# Shaping a minibinder against Cmr5

The target was the CRISPR type III-B/RAMP module-associated protein Cmr5, from Myxococcota.

Target sequence: MTRTEISRRLRPHRRVLVVAAEAALDRAYANGDDTQPPSKTQFSRLVNLCGEATCAEELENYLRYQAGRSAKGGRDDWRMGFVDIIVKAINEALEKEIDLGELGREDQDLARVEAWRLYATYLARAYTYRDAVAKSSRWGGRHAR

Starting minibinder: GKYSKETYINAKKILKDKSLSKDEIAQEAIETFVDSDDENIRDVVLNLKAAQKDEERDAEDYAEELGKIAKYAAKDDKEIAKLTNEIADLILQ

This is the structural model for those sequences.
């Protein structure tokens, strides 16, 4: 299948991917420092990787690599707890909510990658809102005095 | 400092050119820092490149990444860090 055909195949599942992304961000912000999201551009990098990847395992490998670098080098980008949350959320959606059983294996792999691309886009949008809310709450509390 | 004369020249050129768009400033910053000896700065250059491809990009995306470059540069060259922070402020105008 072409990428356009695969994108069409996933249109019925966009709601599930939006809900998964928003719930993942809610979980991330409800927990501690190890679950905090990275900067918005990190989601842009993930989306770009999805445009080149052929299977979801490449994406999980990338995220775990980046989390490992962050833990070793003191970088404040991909945190291990955040990676675990977002990977678990999309894998549950792909396992329980998105049936690709009519597709051949290669097309299933490409469809999972396209689901990841949509999900990463929705994560970036959810992050933008939640980050703005978090910053407003800290500023508003001090300014109100 | 640890940075080439060309790095200083490029940073100052960006700050002097009031006709540059946010995307043009980001591109000039990428070209200025892509060959940095600092692995962390090279990684931030990848963030700038990714932001350029994102249709939902904004000036704050670029400014945040430039702030990271300035933070990493400050350990080796405070003037480059200062100039880079000024570029980040320029993008937000």

The site was polar and rich in positive charge. Target helices supplied Lys40, Thr41, Gln42, Ser44, Arg45, Arg69 and Arg125, and loops added Ser39, Arg75 and Asp77. The binder met them with its third and fourth helices and the loop between. All structures and outcomes described here were computed, and none was measured in an experiment.

## Round 1: Asn47 to Asp

Binder Asn47, in helix 3, hydrogen-bonded to target Gln42 and Arg45. Changing it to Asp was predicted to improve binding, and the variant became the running best.

Asp47 kept the bond to Gln42 and formed salt bridges with target Arg45 and Arg75. Adding charge without adding bulk probably suited these arginines enough to offset the nearby target Asp77. Elsewhere, binder Asn40 replaced Glu39 as a partner of target Arg69.

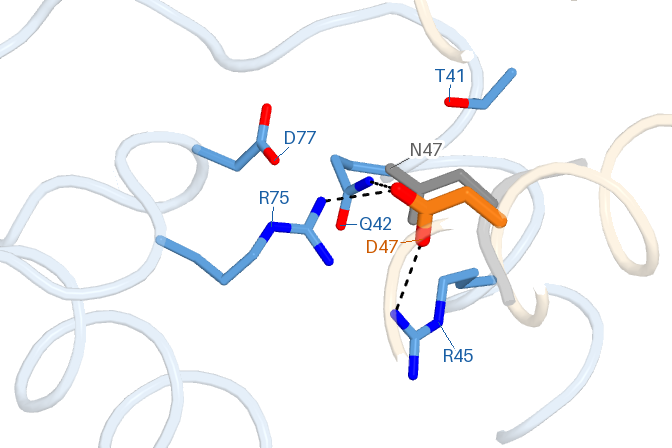
Binder Asn47 (gray) to Asp (orange), with target Thr41, Gln42, Arg45, Arg75 and Asp77 in blue. Dashes in these pictures mark polar contacts in a single prediction; the discussion ignores those that don't recur across predictions.

## Round 2: Ala50 to Ser

Binder Ala50, in helix 3, rested against target Ser44 and Arg45. Serine was predicted to weaken binding and was not kept.

Ser50 still touched Arg45 but lost Ser44. Its hydroxyl found no hydrogen-bond partner on the target, so a nonpolar methyl group probably fitted better.

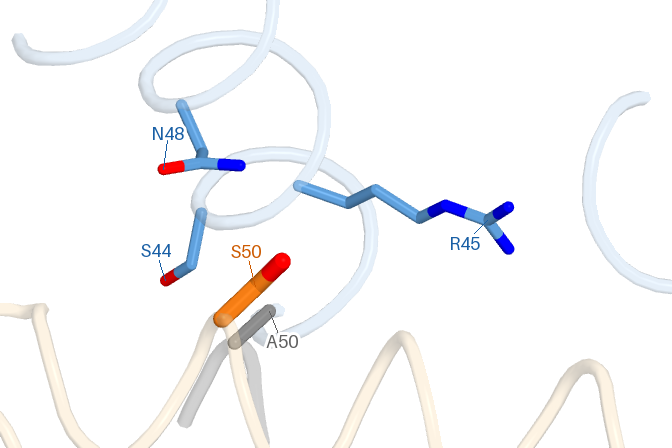
Binder Ala50 to Ser, with target Ser44, Arg45 and Asn48.

## Round 3: Val44 to Ile

Binder Val44, in helix 3, only grazed target Arg75. The change to Ile was predicted to be very harmful, and valine stayed.

Ile44 made the same faint contact, which left the size of the setback unexplained.

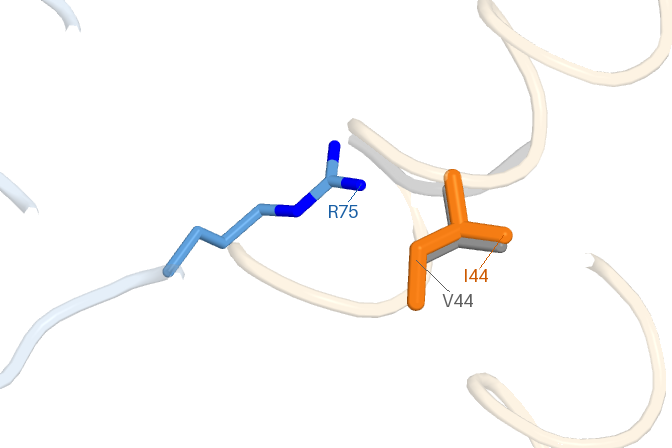
Binder Val44 to Ile, with target Arg75.

## Round 4: Leu46 to Phe

Binder Leu46, in helix 3, lay against target Arg45. Phenylalanine was predicted to impair binding severely and was dropped.

The variant had no reliably modelled position on the target. A rigid ring may have been unable to fit where the branched leucine had.

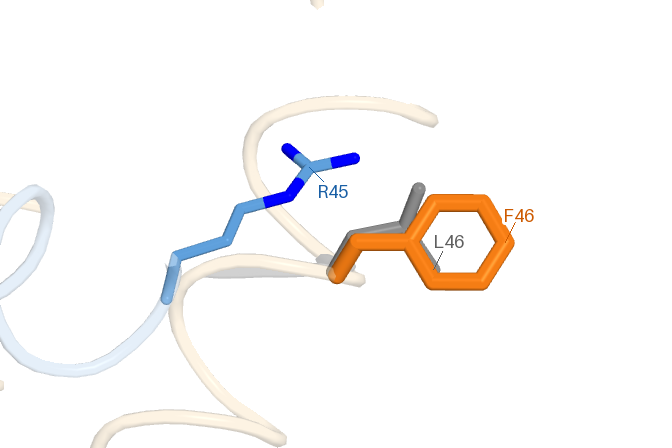
Binder Leu46 to Phe, with target Arg45.

## Round 5: Tyr72 to Trp

Binder Tyr72, in helix 4, leaned on target Arg75. With Trp in its place, binding was predicted to weaken, so the running best stood.

The larger ring settled on target Gly74 instead. Binder Glu56 also lost its packing on target Arg125, and binder Glu65 its hydrogen bond to target Ser39. Giving up the contact between ring and arginine may have been part of the cost.

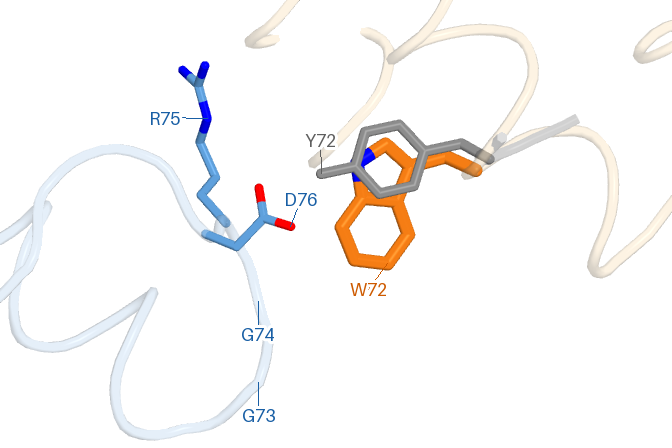
Binder Tyr72 to Trp, with target Gly73, Gly74, Arg75 and Asp76.

## Round 6: Ala51 to Val

Binder Ala51, in helix 3, scarcely reached target Thr41. Valine was predicted to be helpful, and this design became the running best, carrying Asp47 with it.

Val51 packed against Thr41, probably filling space that alanine had left open. Binder Asp43 gained a hydrogen bond to target Gln66, while binder Ala50 and Lys53 engaged target Asn48. Ala50 let go of target Ser44, and binder Glu65 of target Ser39.

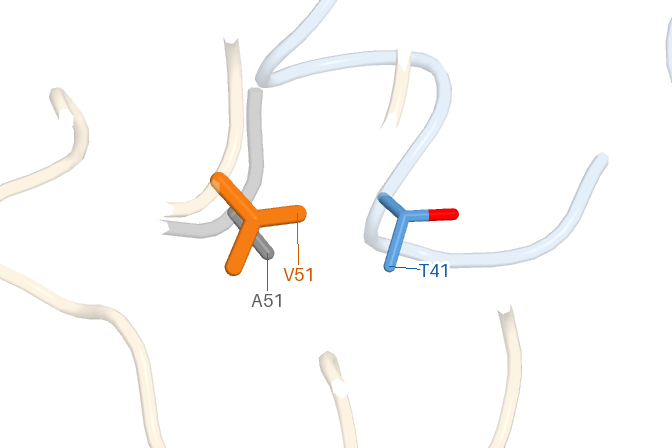
Binder Ala51 to Val, with target Thr41.

## Round 7: Glu65 to Gln

Binder Glu65, in helix 4, lay against target Thr41 and hydrogen-bonded to it. The change to Gln was predicted to weaken binding greatly and was discarded.

No trustworthy arrangement of the complex emerged. Glutamine has nearly the same shape, so the loss probably lay in the carboxylate, a stronger hydrogen-bond acceptor whose charge also complemented the site.

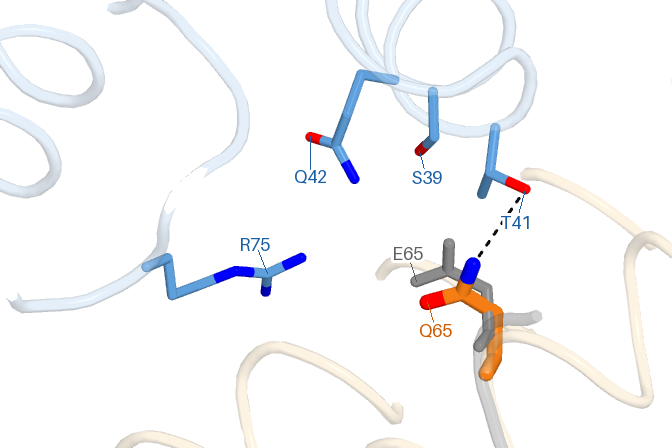
Binder Glu65 to Gln, with target Ser39, Thr41, Gln42 and Arg75.

## Round 8: Tyr72 to Phe

Binder Tyr72, still resting on target Arg75, was changed to Phe. This was predicted to be harmful, and tyrosine remained.

Phe72 kept the contact with Arg75, but binder Asp43 lost its bond to target Gln66. Together with round 5, this suggested that an aromatic ring alone was not enough, although the contacts revealed no role for the tyrosine hydroxyl.

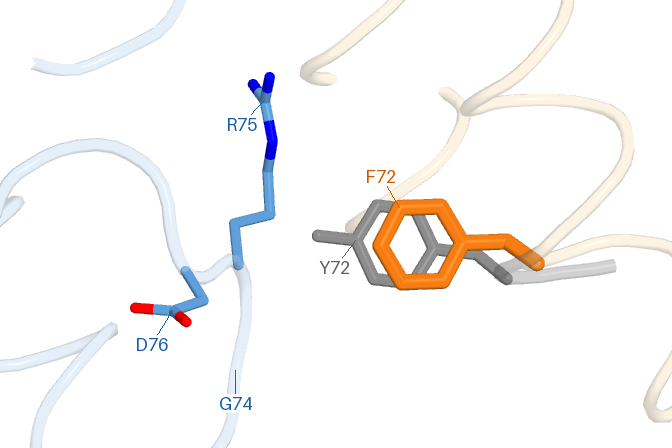
Binder Tyr72 to Phe, with target Gly74, Arg75 and Asp76.

## Round 9: Val44 to Ile

Binder Val44, at the fringe of target Arg75, was again changed to Ile, now with Val51 present. The change was predicted to be harmless but brought no clear gain, so it was not kept.

Ile44 again just brushed Arg75. The contrast with round 3 may have reflected the new background or variability in the predictions; the contacts did not say which.

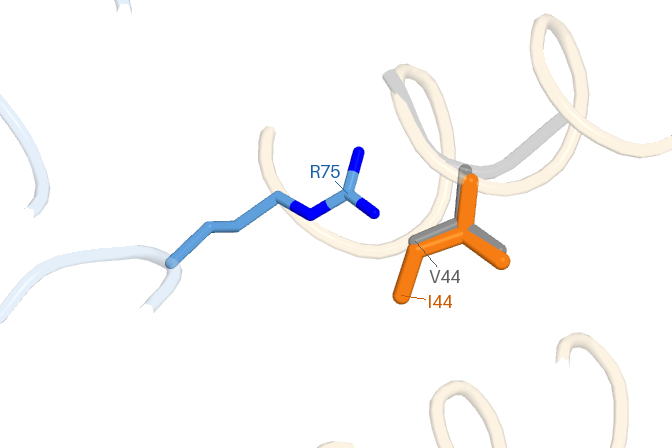
Binder Val44 to Ile, with target Arg75.

## Round 10: Asn40 to Asp

Binder Asn40, in helix 3, hydrogen-bonded to target Arg69 and lay against target Arg75. Aspartate was predicted to leave binding about the same, and the running best did not change.

Asp40 formed a salt bridge with Arg69 and still touched Arg75. Binder Asp43 already lay near Arg69, so another acid may have had little to add.

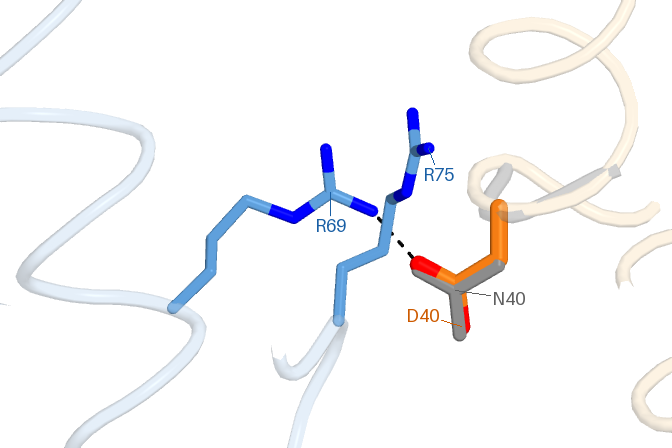
Binder Asn40 to Asp, with target Arg69 and Arg75.

## Round 11: Glu39 to Phe

Binder Glu39, in helix 3, now hydrogen-bonded to target Tyr65. Phenylalanine was predicted to strengthen binding, and it joined Asp47 and Val51 in the running best.

Phe39 gave up that bond and packed against target Arg69. An aromatic face can pair well with arginine's flat, charged end or its hydrocarbon stem, which probably outweighed an exposed hydrogen bond.

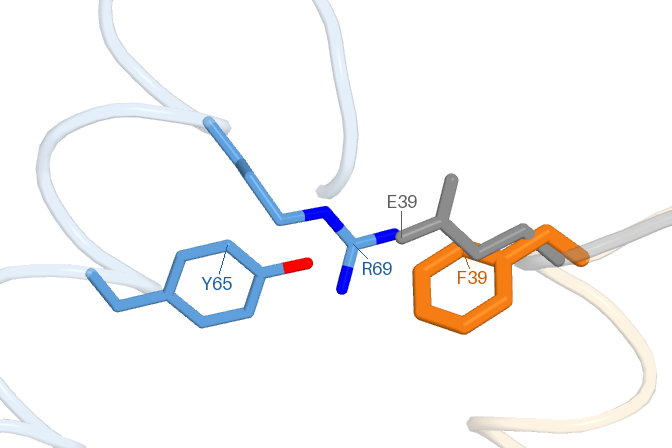
Binder Glu39 to Phe, with target Tyr65 and Arg69.

## Round 12: Glu60 to Leu

Binder Glu60, in helix 4, had no lasting contact with the target. Leucine was predicted to impair binding sharply and was set aside.

The complex could not be modelled with confidence. No direct contact accounted for this, though the lost charge may have mattered at a distance.

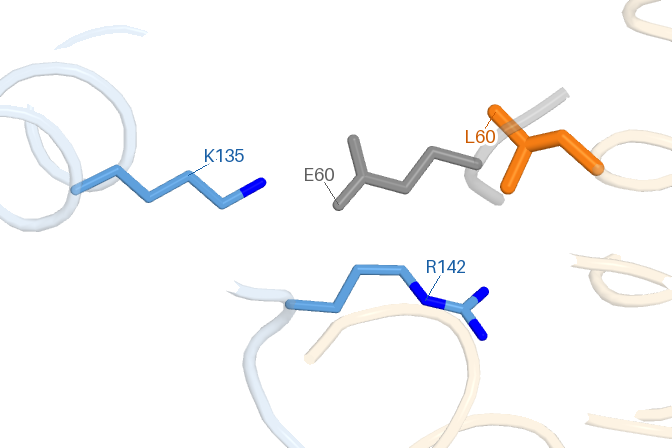
Binder Glu60 to Leu, overlaid on the earlier design's pose, with target Lys135 and Arg142.

## Round 13: Glu60 to Gln

The same binder glutamate, without a steady target partner, was next changed to Gln. Binding was predicted to weaken greatly, so Glu60 stayed.

The binder's placement was again uncertain. Since a greasy and a polar replacement fared alike, the negative charge seemed the likeliest requirement, whether for attracting the target or for stabilizing the binder.

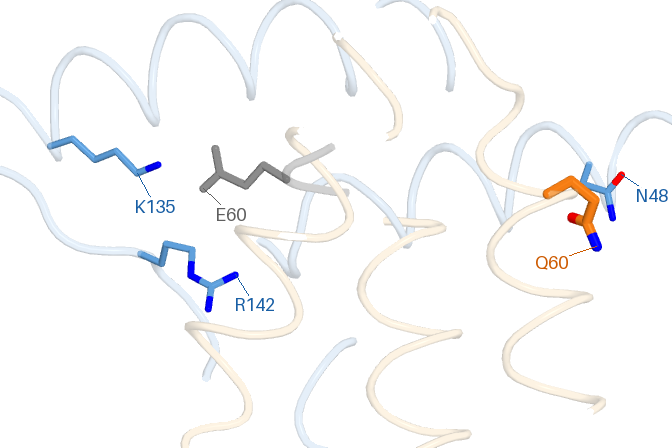
Binder Glu60 to Gln, overlaid on the earlier design's pose, with target Asn48, Lys135 and Arg142.

## Round 14: Leu46 to Val

Binder Leu46, packed against target Arg45, was shortened to Val. The change was predicted to be very harmful and was not carried forward.

Val46 still touched Arg45, and binder Asp61 gained packing on target Lys40. However, binder Ala50 parted from target Asn48, and binder Glu64 from target Ser39. With both larger and smaller residues disfavored, leucine's particular shape probably helped to seat the helix.

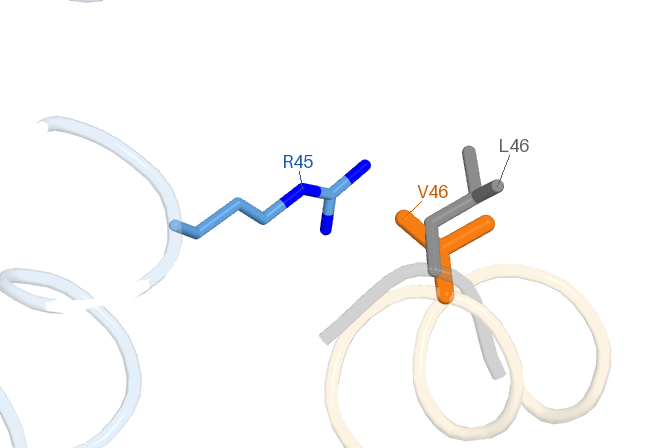
Binder Leu46 to Val, with target Arg45.

## Round 15: Lys53 to Leu

Binder Lys53, in helix 3, hydrogen-bonded to target Asn48. For leucine, binding was predicted to weaken markedly, and the running best was retained.

Leu53 hardly reached Asn48, and the same Ala50 and Glu64 contacts disappeared as in round 14. This edge of the site probably needed lysine's length and hydrogen-bond donor.

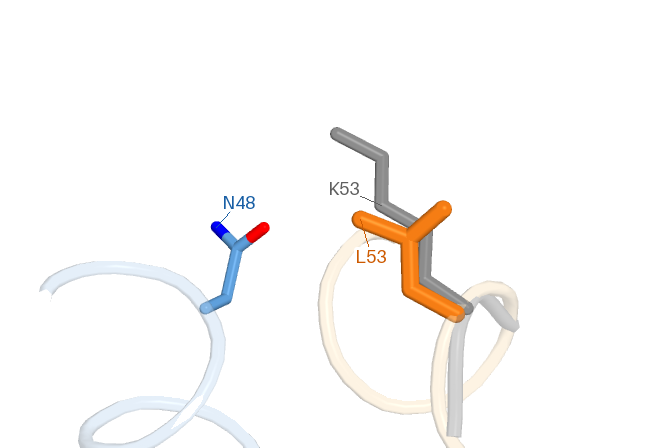
Binder Lys53 to Leu, with target Asn48.

## Round 16: Ala88 to Pro

Binder Ala88, in helix 5, made no steady contact with the target. Proline was predicted to impair binding severely and was rejected.

No dependable pose was found. Proline lacks the backbone hydrogen that a helix needs, so it probably disturbed the binder's own fold.

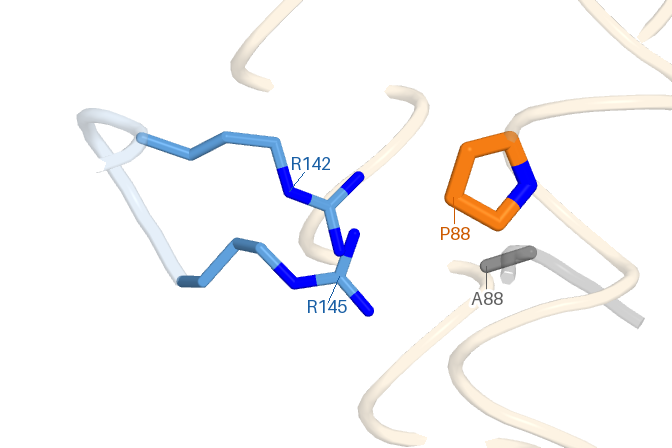
Binder Ala88 to Pro, overlaid on the earlier design's pose, with target Arg142 and Arg145.

## The overall best design

The best design came from round 11 and combined Asn47 to Asp, Ala51 to Val and Glu39 to Phe. It was predicted to bind far better than the starting design, with a confidently modelled interface.

Final sequence: GKYSKETYINAKKILKDKSLSKDEIAQEAIETFVDSDDFNIRDVVLDLKAVQKDEERDAEDYAEELGKIAKYAAKDDKEIAKLTNEIADLILQ

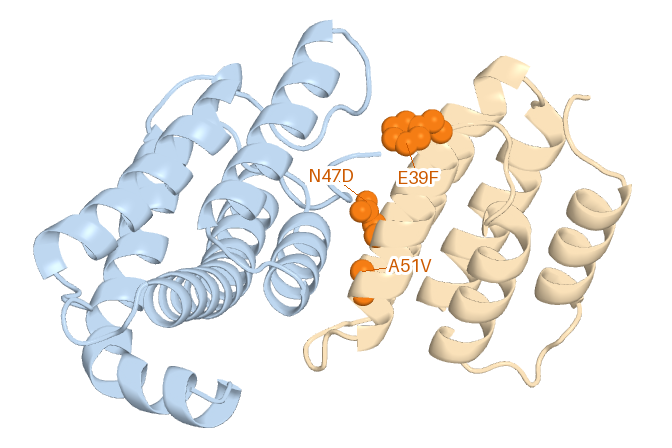
The final complex, with the target in pale blue, the binder in pale orange and the side chains that differ from the start as orange spheres.

## What Cmr5 wants from a binder

The predictions favored acids at the center of the interface, where binder Asp43 and Asp47 paired with target Arg45 and Arg75, and Asp43 also with Arg69. Around them they favored closely fitted binder side chains: Phe39 on Arg69, Leu46 and Ala50 on Arg45, Val51 on Thr41, and Tyr72 on Arg75. Hydrogen bonds from binder Lys53 to target Asn48, and from binder Glu65 to target Thr41, also appeared worth preserving.

Binder Asp54, Glu56, Asp61 and Lys68 held target Ser44, Arg125, Lys40 and Asp77, respectively, but were never varied. Binder position 40 accepted Asn or Asp, while Ile at 44 offered no gain.

On the binder, the predictions argued against neutralizing Glu60 or Glu65, resizing Leu46, swapping Tyr72 for another aromatic, placing serine at 50 or leucine at 53, and putting proline into helix 5.